A minibinder against a glutaredoxin-like C5orf63 homolog

The surface this binder covered was made mostly of loops, with one short stretch of helix among them, and it mixed charged side chains with aliphatic and aromatic ones. It belongs to the glutaredoxin-like protein C5orf63 homolog from Nematocera, and the sequence used may be a single domain of that protein. Every structure and binding effect described here was computed, and nothing was measured.

The target sequence: MRRVFPWSCRRHSHRGKPTVTLFSTEACTLCHDVVQELQPFQERIELEVVDIGRKENVRFLRLYRYDIPVIFLNGEFISEHRLNLQLFRRKLEEFELYE

The starting design, a helical minibinder of 94 residues: QSLSERKEEAVRILERMKEAALARGDSAAVERYSRAINLLAAIEEEDIEKLDMFFDAIEEIVEEEGELSEQDEADIEFILLVGFEFVQEILAAQ

Predicted complex (target, then binder):
Amino acid sequence: MRRVFPWSCRRHSHRGKPTVTLFSTEACTLCHDVVQELQPFQERIELEVVDIGRKENVRFLRLYRYDIPVIFLNGEFISEHRLNLQLFRRKLEEFELYE
Amino acid sequence: QSLSERKEEAVRILERMKEAALARGDSAAVERYSRAINLLAAIEEEDIEKLDMFFDAIEEIVEEEGELSEQDEADIEFILLVGFEFVQEILAAQ
Repeated sequence: MRRVFPWSCRRHSHRGKPTVTLFSTEACTLCHDVVQELQPFQERIELEVVDIGRKENVRFLRLYRYDIPVIFLNGEFISEHRLNLQLFRRKLEEFELYE
Repeated sequence: QSLSERKEEAVRILERMKEAALARGDSAAVERYSRAINLLAAIEEEDIEKLDMFFDAIEEIVEEEGELSEQDEADIEFILLVGFEFVQEILAAQ
């Protein structure tokens, strides 16, 4: 299922690094796996973890409560449940050409 | 601590929040907490329908309550965490 990024405008990190947004919870084993899979990219991205179990993020419950982890790169949907590494690498390389 | 024990703790927390709403005379809040309590207490493992209703009830509490205290925010977050433990039970059973 195609997911729409919930921010009103596209999210950009400082100094040209794209932002990876991960919707997760503390109880989510698959979310921890995604964080580990993202470790090799830590110098090329800004990782923003959005814990949908926190009060300020409760508006995301209707969107994602059964689909976490949900991963976006710079507001573009990558995958849910697991990191689509092939797509992620391709999209990250496309962004980096823009720099 | 088992999921059943954590559920019981979450119910007790909601009961305290309901008592506080009653003490301040907020009958709408009392009804919202009562609904959440009834749903959470009745959830068994793999009960997706009640779990959906429970999450909707918690979202309504957050939306309709004004500024929550730091303790109330922490309590809501614990209650949501218990809900997500039931989600993990459903996903693990697949």

Each design changed a single binder residue and was compared with the reference, meaning the best design up to that point. The starting design was the first reference, and the modelling could not place it on the target with any confidence.

The first design made the change L80V in the binder's fourth helix, where the leucine had no contacts that could be trusted. It underperformed in silico and was set aside. The shorter, β-branched valine left the placement just as uncertain, so there was no interface from which to read a cause.

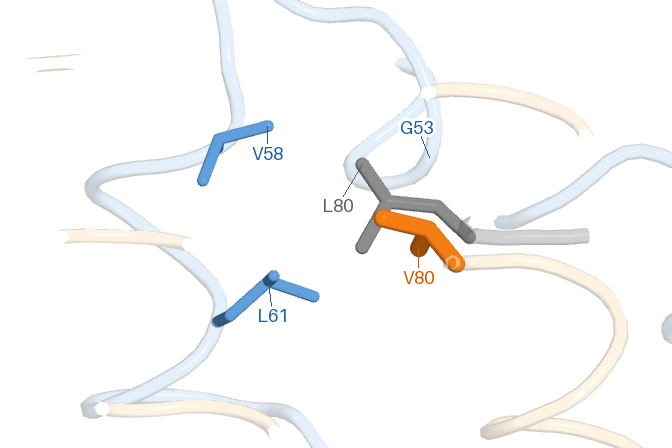
Close-up of L80V with target residues G53, V58 and L61, showing the old side chain in gray, the new one in orange and the target's residues in blue. Only one of the repeated predictions is pictured each time, with dashes for its possible hydrogen bonds; a bond that most other predictions lack is treated as absent in the text.

F55Y added a hydroxyl to a phenylalanine in the third helix, again one with no known partner on the target. This design was predicted to bind worse. It too lacked a reliable binding mode, and the contacts could not say why the more polar ring was disfavored.

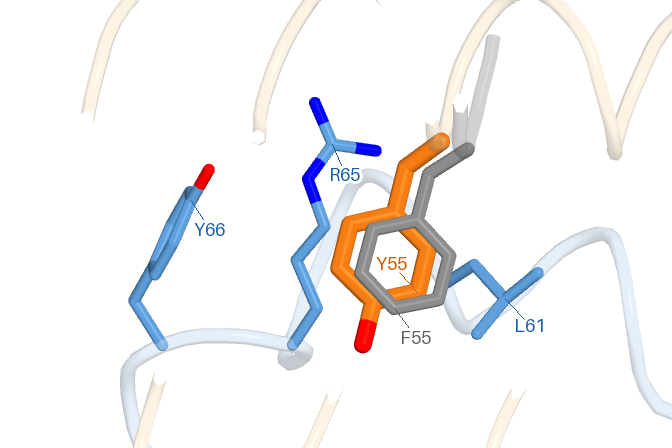
Close-up of F55Y with target residues L61, R65 and Y66.

L91K replaced a leucine near the end of the fourth helix, whose surroundings on the target were likewise undefined. The result was a predicted gain, and this design became the reference. The binder now had a definite position, with K91 hydrogen bonded to the backbone of the target's I68. Lysine can offer an amino group to an exposed backbone carbonyl, which leucine cannot, and such a directional contact may have helped fix the helix in place.

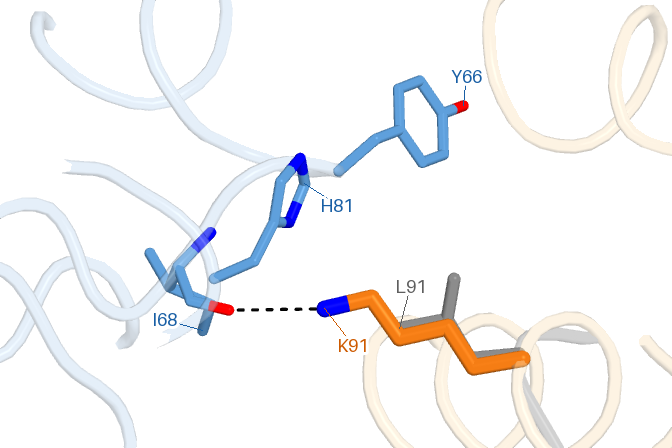
Close-up of L91K with target residues Y66, I68 and H81.

One turn back along that helix, Q88M changed a glutamine that only grazed the target's A27, C28 and T29. The change was predicted to be tolerated, with no clear benefit, and it was not kept. Methionine brushed A27 and C28 just as lightly, while the binder's I48 lost its packing against the target's Y66. A hydrophobic side chain presumably had little to offer while it lay so loosely on the surface.

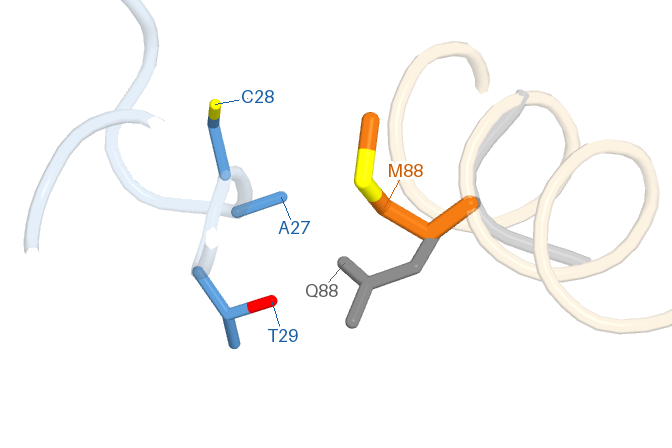
Close-up of Q88M with target residues A27, C28 and T29.

L51A trimmed a leucine in the third helix that rested against the target's Y66. The modelled interaction got much weaker, and the binder could no longer be placed reliably. Alanine is probably too short to cover the tyrosine ring, although the leucine may also have supported the binder's own helical packing.

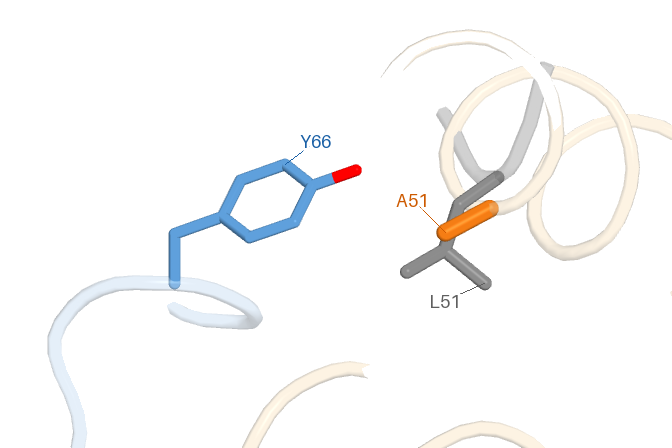
Close-up of L51A with target residue Y66.

In F55M, the residue exchanged was the phenylalanine that now lay against the target's L61 and R65. Methionine was predicted to be damaging, and the binding mode again became uncertain. It is hydrophobic but flexible, and it may have been a poor substitute for a flat ring spanning a leucine and the stem of an arginine. With the tyrosine result, this suggested a preference for a ring that is entirely nonpolar.

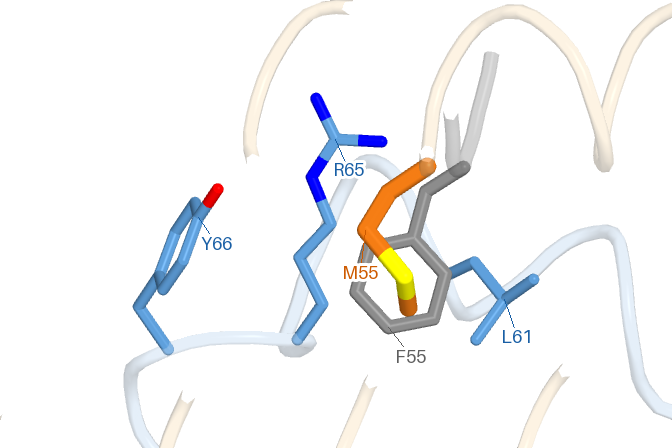
Close-up of F55M with target residues L61, R65 and Y66.

K91D reversed the charge of the lysine that bonded to the backbone of the target's I68. It came out as a predicted loss. The aspartate made no lasting contact with the target, most likely because it is much shorter and its carboxylate cannot donate a hydrogen bond to a carbonyl.

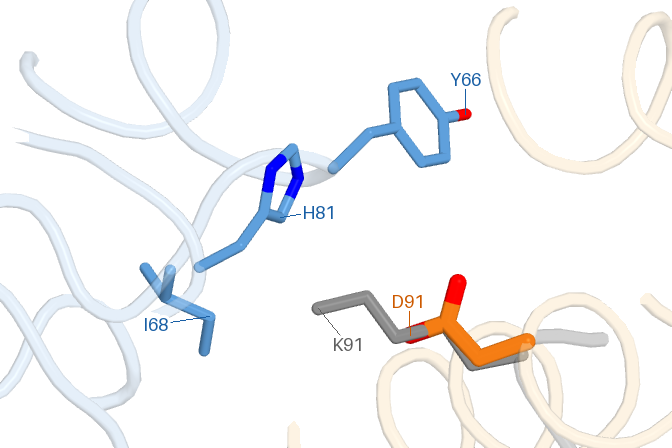
Close-up of K91D with target residues Y66, I68 and H81.

F84L altered a phenylalanine in the fourth helix that sat among the target's T25, I52, L61 and R65. This design outperformed the reference in silico and took its place, carrying F84L/L91K. The leucine itself touched less, keeping T25 and L61, but the interface shifted around it. The binder's E77 gained a salt bridge to R54 and its Q88 settled against A27, while its D52 lost a backbone hydrogen bond with Y66 and its D56 lost a salt bridge to R65. My reading is that the smaller side chain let the fourth helix seat better, and that this outweighed what the third helix gave up.

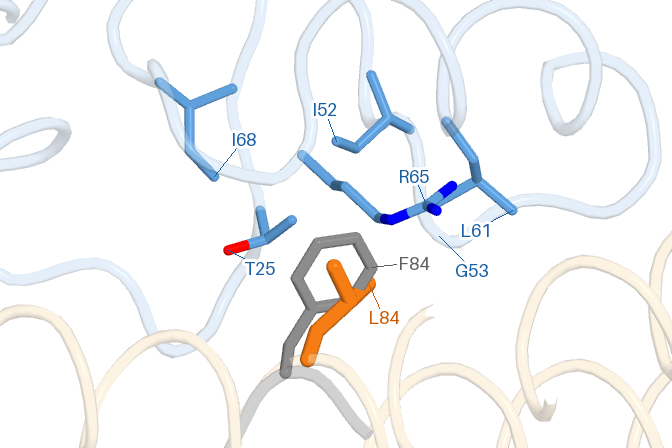
Close-up of F84L with target residues T25, I52, G53, L61, R65 and I68.

Q88M was then made on this new background, where the glutamine was packed against the target's A27 and C28. Here the design was predicted to bind far better, and F84L/Q88M/L91K became the reference. Methionine kept those neighbors and also reached I68. Nearby, the binder's V87 came to rest on R65, and K91 gained a hydrogen bond to the backbone of Y66. A long nonpolar side chain suits a patch of alanine, cysteine and isoleucine better than an amide does. Since the same change had been neutral beside F84, the leucine had probably brought position 88 to where methionine could use that patch.

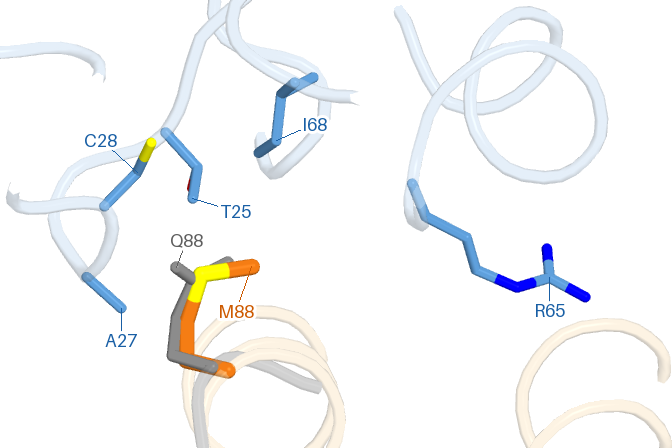
Close-up of Q88M with target residues T25, A27, C28, R65 and I68.

Back in the third helix, E59L removed a glutamate that formed a salt bridge with the target's R62. The modelled interaction got weaker, so the glutamate stayed. Leucine packed against V58 and R62, and the binder's E63 took over the pairing with the arginine. In the fourth helix, L80 moved from G53 to L61, L84 lost L61 and V87 lost R65. The new contacts apparently did not make up for losing the original charge pair and disturbing the neighboring helix.

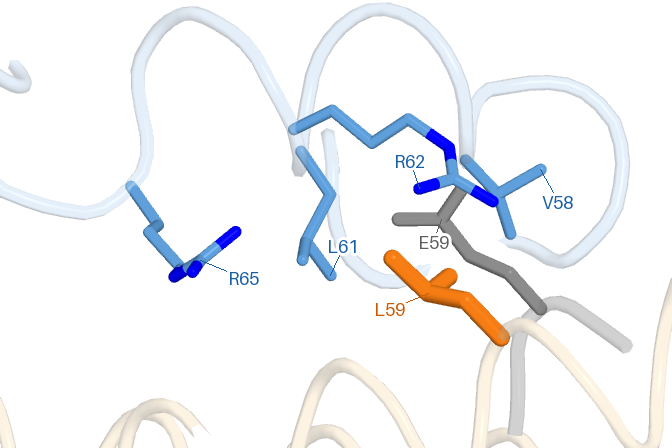
Close-up of E59L with target residues V58, L61, R62 and R65.

I48G took the side chain off a third-helix isoleucine that by now only skimmed the target's Y66. The prediction was essentially unchanged, and the reference was retained. Glycine stayed in similarly faint contact with the tyrosine, which suggests that this position lay at the margin of the interface and contributed little.

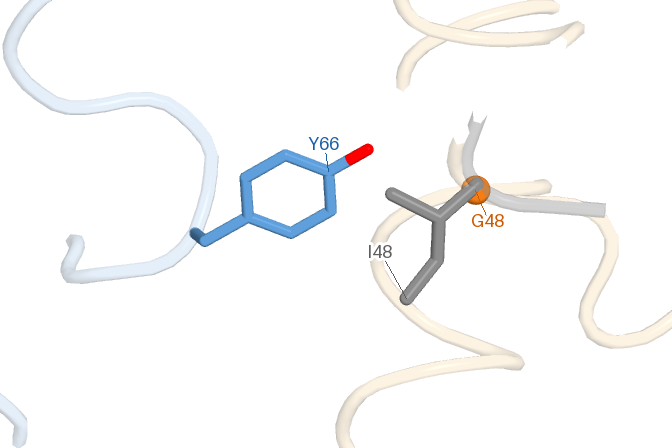
Close-up of I48G with target residue Y66.

K91A shortened the lysine, which at this stage lay along the target's Y66 and hydrogen bonded to both its backbone and H81. A large predicted loss followed. Alanine held no steady contact, and the binder's V87 came away from R65. Its E59 picked up packing on L61 and a salt bridge to R65, but that did not rescue the design. Lysine seemed to supply both reach and a donor group, a combination missing from leucine, aspartate and alanine alike.

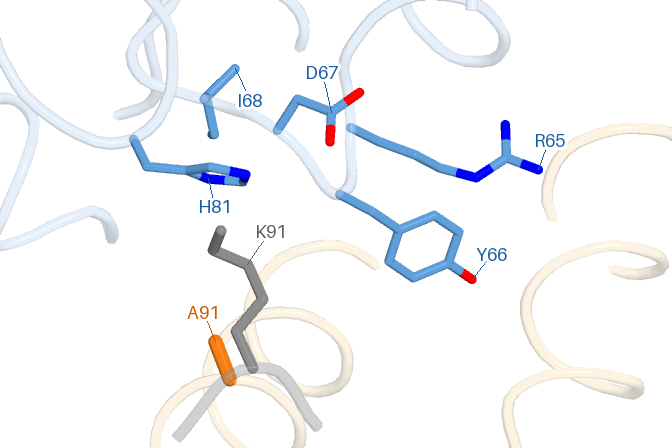
Close-up of K91A with target residues R65, Y66, D67, I68 and H81.

L81V changed a fourth-helix leucine that leaned on the target's E26. Valine underperformed in silico. It no longer made consistent contact, and the adjacent L80 lost its packing on G53. The extra length of leucine was probably needed to reach the glutamate, and valine is also less at home in a helix.

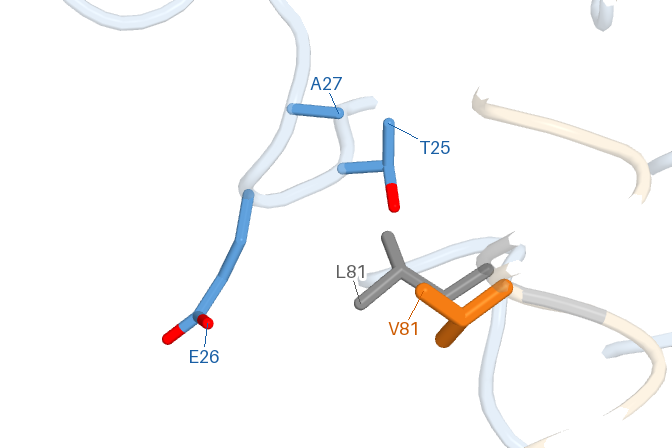
Close-up of L81V with target residues T25, E26 and A27.

E59R put a positive charge in place of the glutamate paired with the target's R62. This was predicted to be severely damaging. The new arginine lay against the target's V58 and R59, the salt bridge was gone, and the binder's E77 lost its packing on K55. Repulsion from this arginine-rich helix is the likely explanation, and it fits the order seen at the position: acidic first, neutral next and basic well behind.

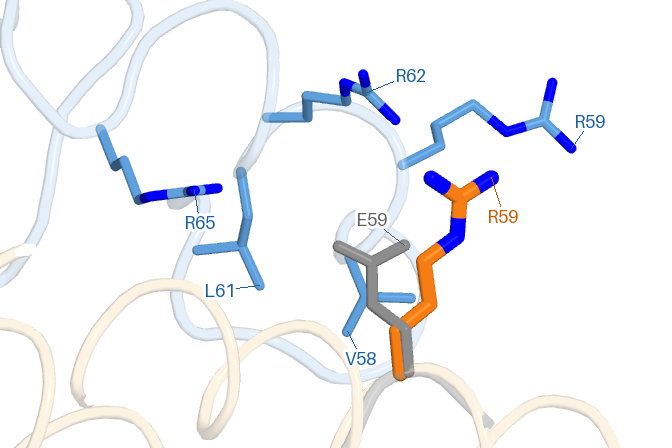
Close-up of E59R with target residues V58, R59, L61, R62 and R65.

F55P introduced proline where the binder's phenylalanine covered the target's L61 and R65. The design was predicted to bind much worse, and no dependable placement remained. Besides removing the aromatic surface, proline lacks the backbone NH that a helix needs, so it may well have distorted the third helix.

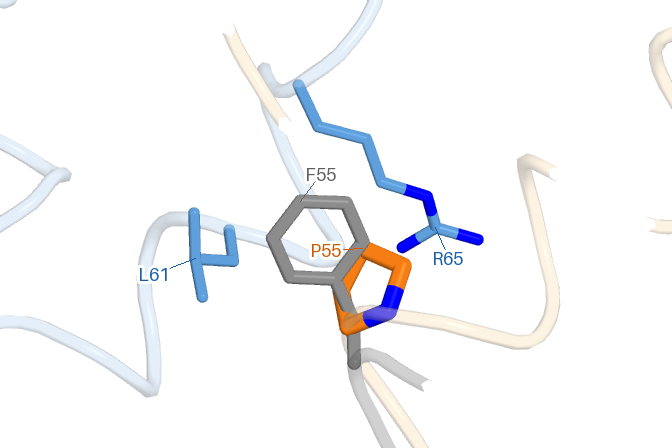
Close-up of F55P with target residues L61 and R65.

E73N changed a glutamate near the start of the fourth helix that packed against the target's K55. It was predicted to be tolerated but did not displace the reference. Asparagine kept the packing and added a hydrogen bond to K55, while the binder's L80 lost touch with G53. These differences may have cancelled, and the negative charge did not appear essential here.

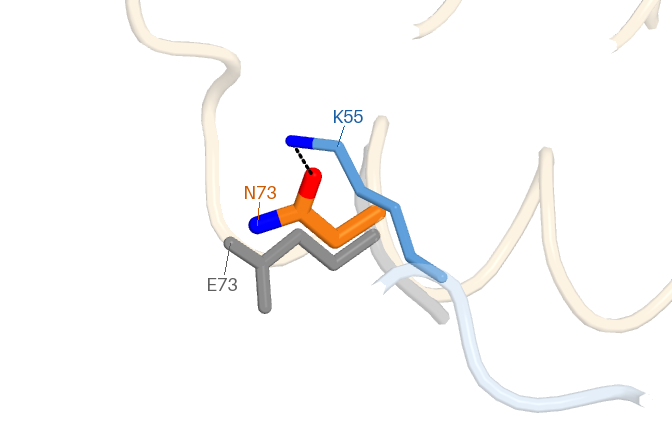
Close-up of E73N with target residue K55.

The best design overall was therefore F84L/Q88M/L91K, with all its changes in the fourth helix. It was predicted to bind far better than the starting design, and its interface was modelled with confidence.

Its sequence: QSLSERKEEAVRILERMKEAALARGDSAAVERYSRAINLLAAIEEEDIEKLDMFFDAIEEIVEEEGELSEQDEADIEFILLVGLEFVMEIKAAQ

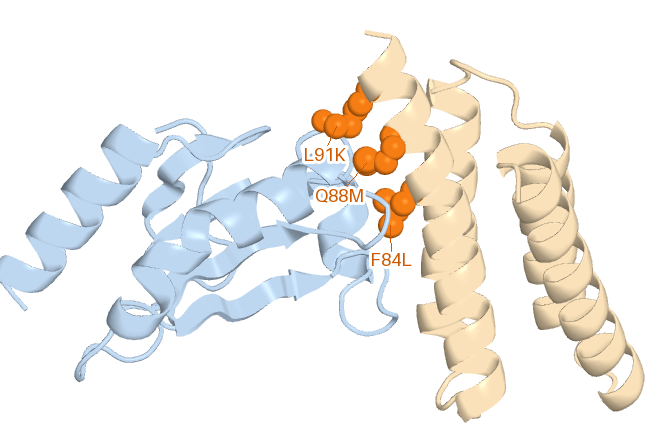
The whole final complex, with the target in pale blue, the binder in pale orange and the side chains that differ from the start as orange spheres.

The predictions favor a binder that lays a well-fitted row of side chains from its fourth helix across the target's loops. They favor leucine over phenylalanine at binder position 84, where it met T25, I52 and L61 in the final model. With that leucine present, they favor methionine at 88 against A27, C28 and I68. Position 91 did best with lysine, long enough to lie along Y66 and hydrogen bond to its backbone and to H81. Leucine was preferred to valine at 80 and 81, which faced G53 and E26.

On the third helix, the predictions favor phenylalanine at 55 over the target's L61 and R65, leucine rather than alanine at 51, and an acidic residue at 59 opposite R62. The binder's D52 and E77 also formed salt bridges, with R65 and R54, though neither was varied. Positions 48 and 73 accepted the changes tried. The things to avoid, by these calculations, are a short or acidic side chain at 91, a basic or hydrophobic one at 59, trimming the leucines at 51, 80 and 81, and replacing the ring at 55, above all with proline.